# Minibinder design against a PadR transcription regulator

The target was a bacterial protein, the transcription regulator PadR N-terminal domain-containing protein.

Target sequence: MAREQFQTLTEPMYYILLSLMEECCGVDIMEKVETISAGRVKVGPGTLYAMLSKFEENHIIVKTAEIGRRKSYVITDLGKEMVEKEYKRLRIMAEDGERYFRKKI

Starting binder: MSEEERRELRANLILKAYRIIRKVKDKEKQWEMLDMLTERIRGGITVEELAILVKELYEAAKRKDPEKMAKILEEMGKKVEERRRAAAQ

Predicted complex (target, then binder):
């Protein structure tokens, strides 16, 4: 089912969903992903629209407008839950690793 | 109402419909109804049609009547498709 397909999020998926915390269209999503990630993550149009299609099929996002060729989306409560779960997972992993890399003296 | 305000209203109505359907206990029916909602959106449901849909879904959900909710979604889909076909001719 959808839950099994999205047990964890890839880095691009994570940032795309963060970009959609407010309603956003495709071109702006690519810009937001790059801005939020401080340039570390860049998503091309083809990859973006493939991911948006999968997210929509699984009710993680909804398409809110289509004006001409411009499609706008926003994250659902299910999508927010998935991002929050991934955020907590990443925080735990980072905390676990900290003791091995921040040794001093 | 400005175009921005109209767009915001449309988005809010879509999210309200989503949230109402998410309260349906039967997960298979819930998933089917979410699929139906997505199809109506892809089919070009208008703000006016969405407002009607949300109102009818809300009333049926208050009565805990998922069969009525599904019927409401089916009938809205028919109306959206009929309007779309008429516009294409």
């Amino acid at each position: 089912m959808a839950r099994e397909q999205f047990q964890t999020l890839t880095e691009p998926m994570y940032y795309i969903l963060l970009s959609l915390m407010e309603e956003c269209c495709g071109v702006d999503i690519m810009e937001k992903v790059e801005t939020i990630s401080a340039g570390r993550v860049k998503v091309g149009p083809g990859t973006l629209y493939a991911m948006l299609s999968k997210f929509e099929e699984n009710h993680i996002i909804v398409k809110t407008a289509e004006i001409g060729r411009r499609k706008s989306y926003v994250i659902t409560d299910l999508g927010k839950e998935m991002v929050e779960k991934e955020y907590k997972r990443l925080r735990i992993m980072a905390e676990d690793g900290e003791r091995y890399f921040r040794k001093k003296i | 109402m400005s175009e921005e305000e109209r767009r915001e209203l449309r988005a809010n109505l879509i999210l309200k419909a989503y949230r109402i359907i998410r309260k349906v206990k039967d997960k298979e029916k819930q998933w089917e109804m979410l699929d139906m909602l997505t199809e109506r959106i892809r089919g070009g449901i208008t703000v006016e049609e969405l407002a009607i849909l949300v109102k009818e879904l809300y009333e049926a959900a208050k009565r805990k009547d998922p069969e009525k909710m599904a019927k409401i979604l089916e009938e809205m889909g028919k109306k959206v498709e009929e309007r779309r076909r008429a516009a294409a001719q």

All structures and binding changes here came from a computational model that predicted and assessed each interface; none was measured.

## K23G/T38M

The first mutant changed binder K23, which had no lasting target contact, and T38, which lay against target E56 and hydrogen-bonded to H59. Predicted binding was reduced, so the starting design remained the baseline. No reliable pose emerged. Losing the threonine hydroxyl may have mattered, but glycine could also have destabilized the first helix.

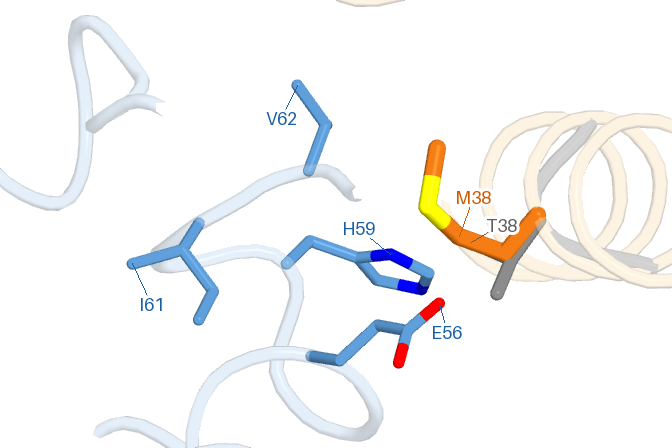
T38M overlaid on the baseline pose near target E56 and H59, with the old side chain gray, the new one orange and target residues blue. Dashes in these pictures mark polar contacts in a single prediction; only those that persist from model to model count as bonds in the text.

## A11K/W31R

A11, in the binder's first helix, touched target T64, while W31, in the second, rested on target N58 and H59. The modelled interface improved greatly, and this mutant became the baseline. K11 reached across target E23, T64 and V74, whereas R31 only grazed the target. Binder R7 gained a salt bridge to target E23, and Y18 traded its hydrogen bond with target T76 for one with H59. Wider coverage and positive charge near acidic residues plausibly helped, though neither change was tested alone.

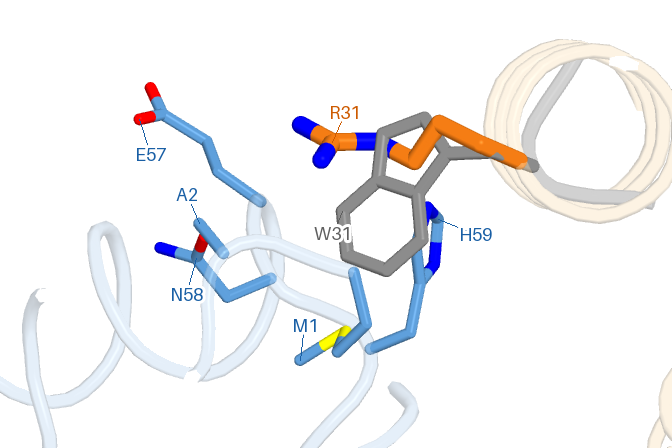
W31R beside target E57, N58 and H59.

## T38Q/R42Y

On the binder's second helix, T38 hydrogen-bonded to target H59, and R42 formed a salt bridge with target E56. Computed binding went up, and both changes were kept. Q38 lay against H59, while Y42 hydrogen-bonded to E56 and pressed against both it and target K63. The ring may have repaid the lost salt bridge by adding surface contact, but its share could not be separated from glutamine's.

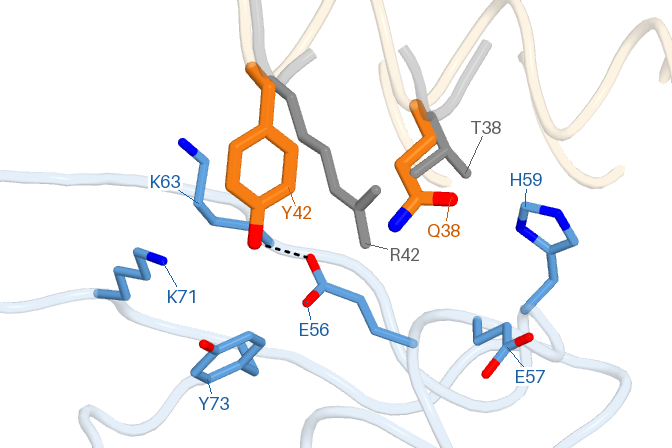
T38Q and R42Y with target E56, H59 and K63.

## Q38I

Isoleucine replaced binder Q38, which had rested on target H59. Predicted binding fell sharply, and the baseline kept glutamine. The mutant could not be placed with confidence. As with the earlier methionine, a nonpolar side chain probably suited the polar surroundings of target E56 and H59 poorly.

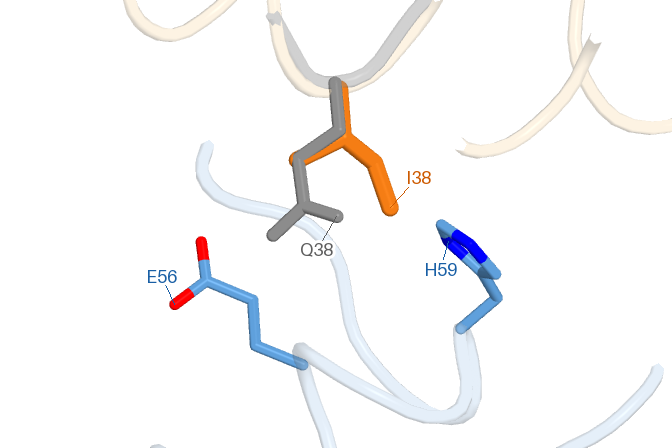
Q38I superimposed on the baseline pose beside target E56 and H59.

## R31D

In the baseline, binder R31 now donated a hydrogen bond to the backbone of target E57. With aspartate there, the modelled interface deteriorated, and the change was dropped. D31 merely brushed target M1 and H59. It could not donate that bond, and its negative charge was probably unwelcome near E57.

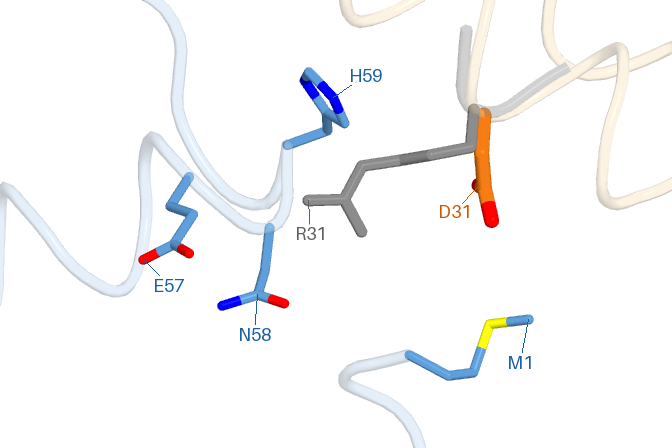
R31D near target M1, E57 and H59.

## R10Y/D35S

Binder R10 hydrogen-bonded to the backbone of target T64, and binder D35 to target H59. Replacing both was expected to hurt badly, so the baseline stood. S35 preserved the bond to H59, but Y10 hardly reached T64, and binder R31 lost its backbone bond. These lost bonds offered a likely explanation, although removing the aspartate's charge may also have contributed.

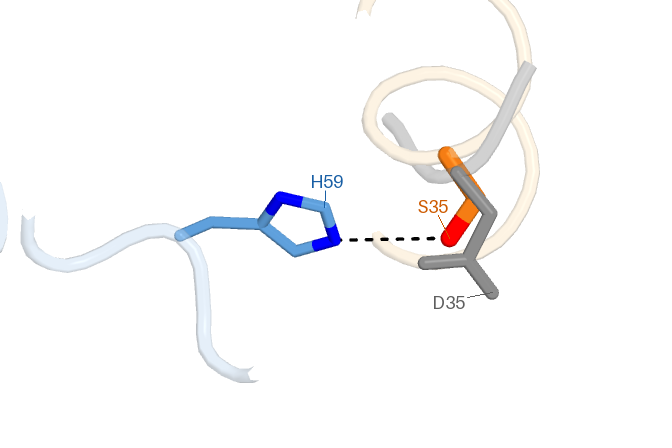
D35S next to target H59.

## K11Y/Q38M

This mutant replaced binder K11, which lay against target E23 and T64, and binder Q38, which contacted target H59. Computed binding went down steeply, and neither change was retained. There was no dependable pose to inspect. The result fitted a preference for polarity at position 38, but losing the positive charge near E23 could have been costly too.

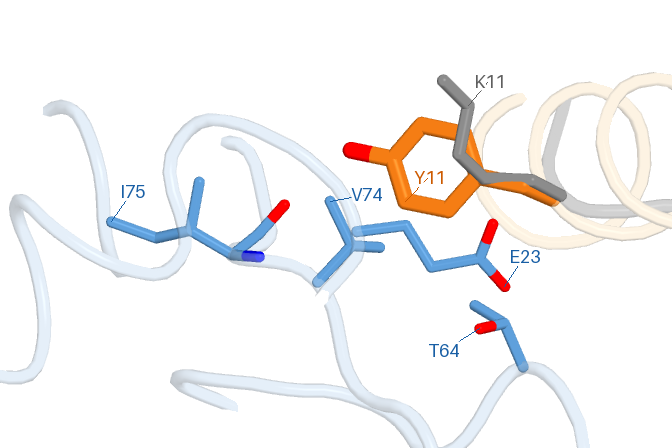
K11Y overlaid on the baseline pose with target E23, T64 and V74.

## R10V/R31A

Binder R10 and R31 hydrogen-bonded to the target backbone at T64 and E57, respectively. Predicted binding was greatly reduced without them, and both arginines stayed. The model found no convincing placement. Neither valine nor alanine can form side-chain hydrogen bonds, so each helix may have lost an attachment point.

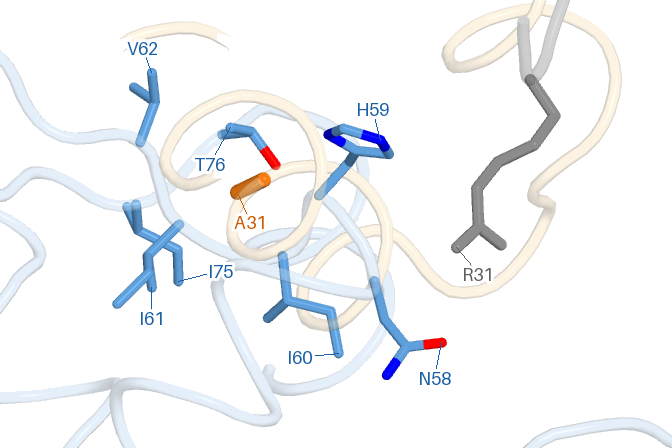
R31A placed on the baseline pose near target N58, H59 and I60.

## L34Y/Y42K

Binder L34 sat against target H59, while Y42 contacted target K63 and hydrogen-bonded to E56. The modelled interface deteriorated, leaving the baseline as it was. Y34 still met H59, but K42 only skimmed E56, and binder R31 lost its backbone bond. New contacts from binder R22 to target D77 and from binder Q38 to the E56 backbone apparently did not make up for these losses.

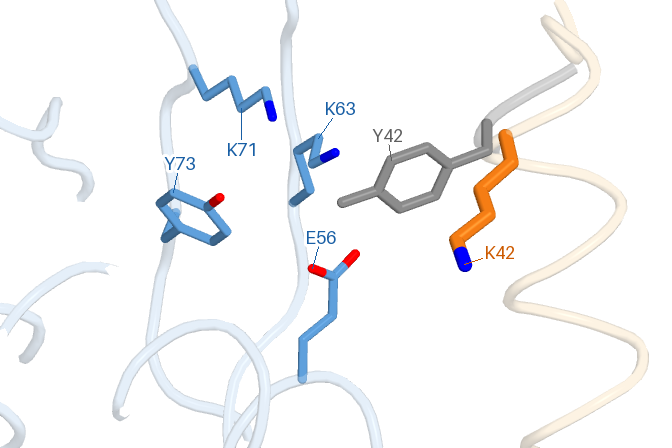
Y42K with target E56, K63, K71 and Y73.

## R10N/R22K

Binder R10 bonded to the target's T64 backbone, and binder R22 lay on target L78 while forming a salt bridge with E81. Computed binding went down, and the pair was discarded. N10 kept the backbone bond, whereas K22 lost the salt bridge and scarcely met L78. Lysine's shorter reach may have been responsible, though a cost from asparagine could not be excluded.

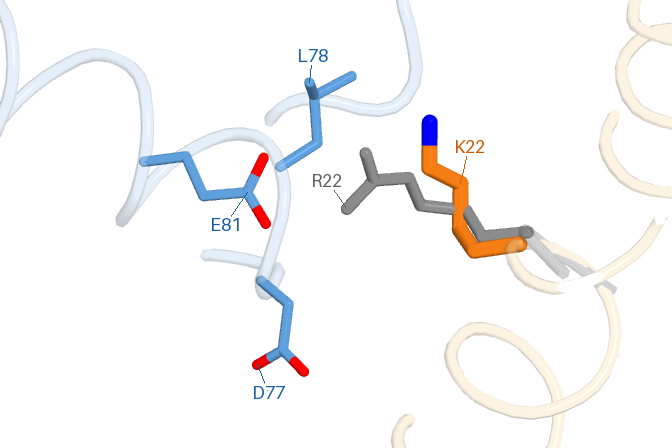
R22K beside target D77, L78 and E81.

## R7Y

Binder R7 made a salt bridge with target E23 and a hydrogen bond with S72. Tyrosine in its place was expected to hurt and was not adopted. Y7 hydrogen-bonded to E23 and added contact with target A65 and I67. That extra surface seemed to be worth less than the charge pair and the S72 bond.

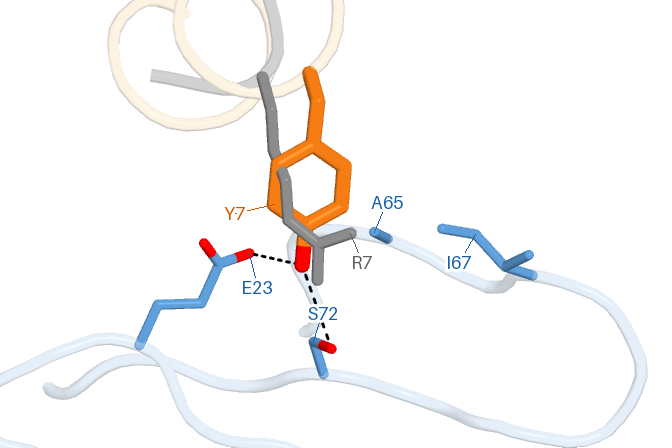
R7Y among target E23, A65, I67 and S72.

## I41A

Alanine replaced binder I41, which only lightly touched target V62 and K63. Predicted binding dropped markedly, so isoleucine remained. A41 had no persistent target contact, while binder Q38 gained a bond to the target's E56 backbone. The contacts did not explain so large a loss; isoleucine may have supported neighboring side chains or excluded water.

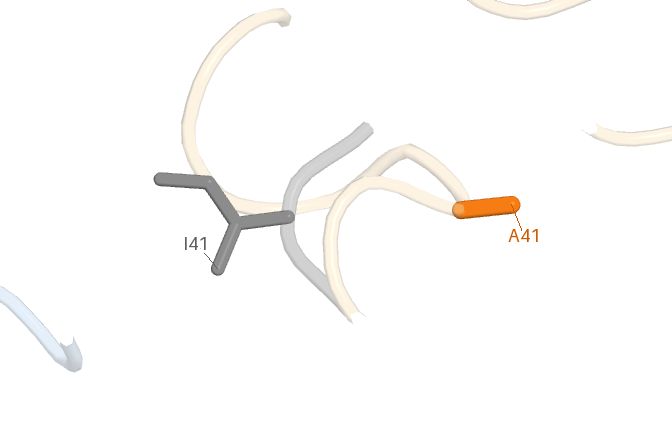
I41A with the baseline binder overlaid on the mutant's pose and no target residue near enough to draw.

## R10N/Y42E

Here the changes fell on binder R10, bonded to the target's T64 backbone, and binder Y42, which engaged target E56 and K63. The modelled interface deteriorated severely, and the baseline held. N10 again preserved its bond, but E42 put a negative charge close to E56. Repulsion and loss of the ring were likely contributors, alongside any cost from asparagine.

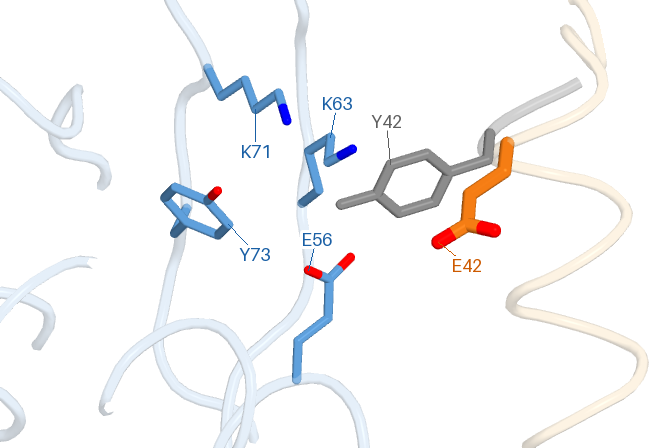
Y42E near target E56 and K63.

## Y18S/Y42H

Binder Y18 hydrogen-bonded to target H59 and also covered V62 and T76, while binder Y42 spanned target E56 and K63. Predicted binding was essentially unchanged, and the mutant was not carried forward. S18 made only glancing contact with T76, and H42 kept the hydrogen bond to E56. Binder Q38 gained contact with E56 and a bond to H59, while R31 lost its backbone bond. Either both changes were tolerated or their effects cancelled.

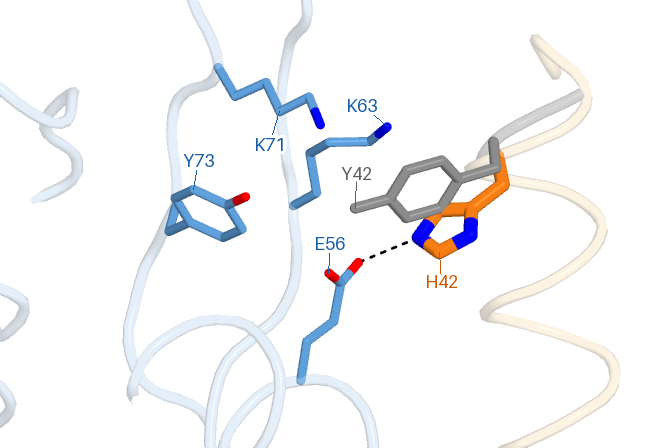
Y42H beside target E56 and K63.

## R10Y/L15I

In the binder's first helix, R10 bonded to the backbone of target T64, and L15 rested on target V74. Computed binding went down a long way, and neither change was kept. I15 still touched V74, but Y10 lay against T64 without the hydrogen bond, and binder R7 lost its salt bridge to target E23. Every mutant lacking R10 had fared worse, suggesting that it mattered, although each carried a second change.

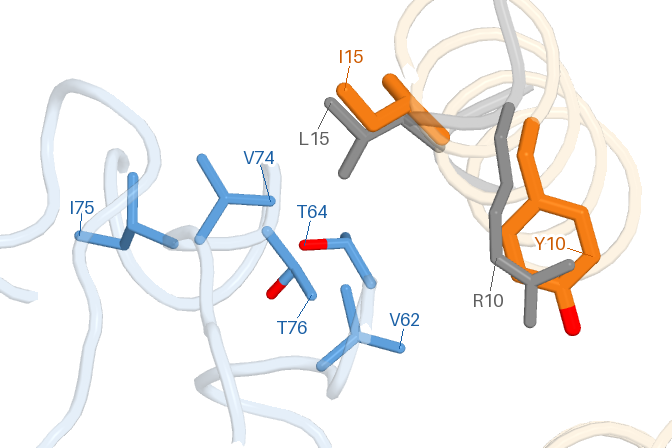
R10Y and L15I with target V62, T64 and V74.

## Y18N

Asparagine replaced binder Y18, which had hydrogen-bonded to target H59 and lain across H59, V62 and T76. Predicted binding improved, making this mutant the baseline. N18 retained only the T76 contact, while binder Q38 gained contact with target E56. The contacts alone did not clearly explain the gain. A smaller polar residue may have let the helices settle better, consistent with the neutral result for the mutant carrying S18.

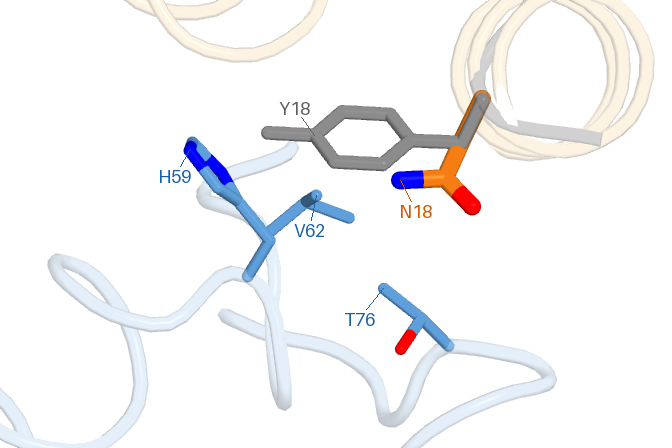
Y18N near target H59, V62 and T76.

## Y42K

Binder Y42, still hydrogen-bonded to target E56 and resting against E56 and K63, was changed to lysine on its own. The modelled interface deteriorated, and tyrosine was retained. K42 hardly met E56, and binder I41 lost its contact with K63. A complementary charge on a flexible chain seemed a poor substitute for a ring that offered both surface contact and a hydrogen bond.

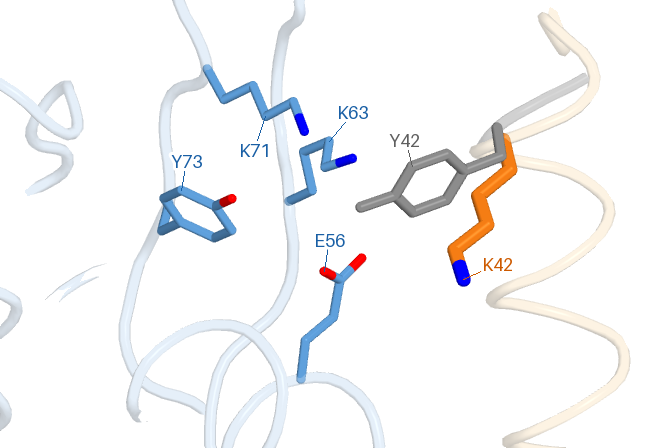
Y42K alongside target E56, K63, K71 and Y73.

## A11K/Y18N/W31R/T38Q/R42Y

The best design combined these five changes. Its interface was modelled with confidence, and its predicted binding was far better than that of the starting binder.

Final binder: MSEEERRELRKNLILKANRIIRKVKDKEKQREMLDMLQERIYGGITVEELAILVKELYEAAKRKDPEKMAKILEEMGKKVEERRRAAAQ

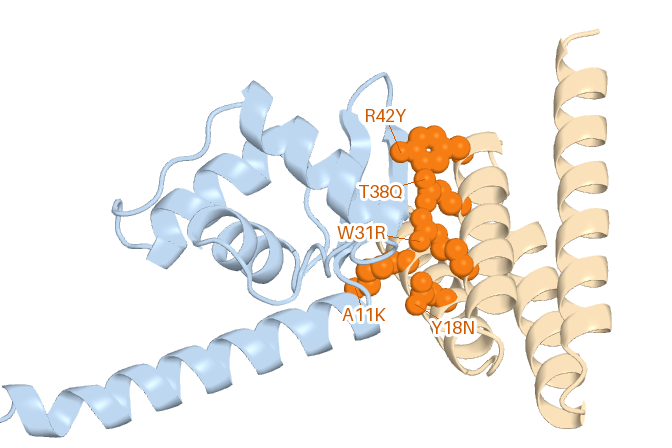
The final complex, with the target pale blue, the binder pale orange and the changed side chains shown as orange spheres.

On the binder's first helix, the predictions favored long, basic side chains: R7 and K11 at target E23, R10 at the target's T64 backbone, and R19 and R22 at target D77 and E81. Between them, binder I14 and L15 supplied nonpolar contact with target V62, T64 and V74. Binder position 18 did better with a compact, polar asparagine than with tyrosine. I14 and R19 were never changed, so their roles rested on modelled contacts alone.

On the second helix, the predictions favored R31 near the backbone of target E57, a polar residue at 38 beside target E56 and H59, isoleucine's bulk at 41, and a hydrogen-bonding ring at 42 against target E56 and K63. Binder L34 and D35 completed the contact around target H59.

The clearest things to avoid in the binder, each tested alone, were tyrosine at 7, aspartate at 31, isoleucine at 38, alanine at 41 and lysine at 42. Paired changes argued, less firmly, against replacing R10 or R22, against methionine at 38, and against an acidic side chain facing target E56.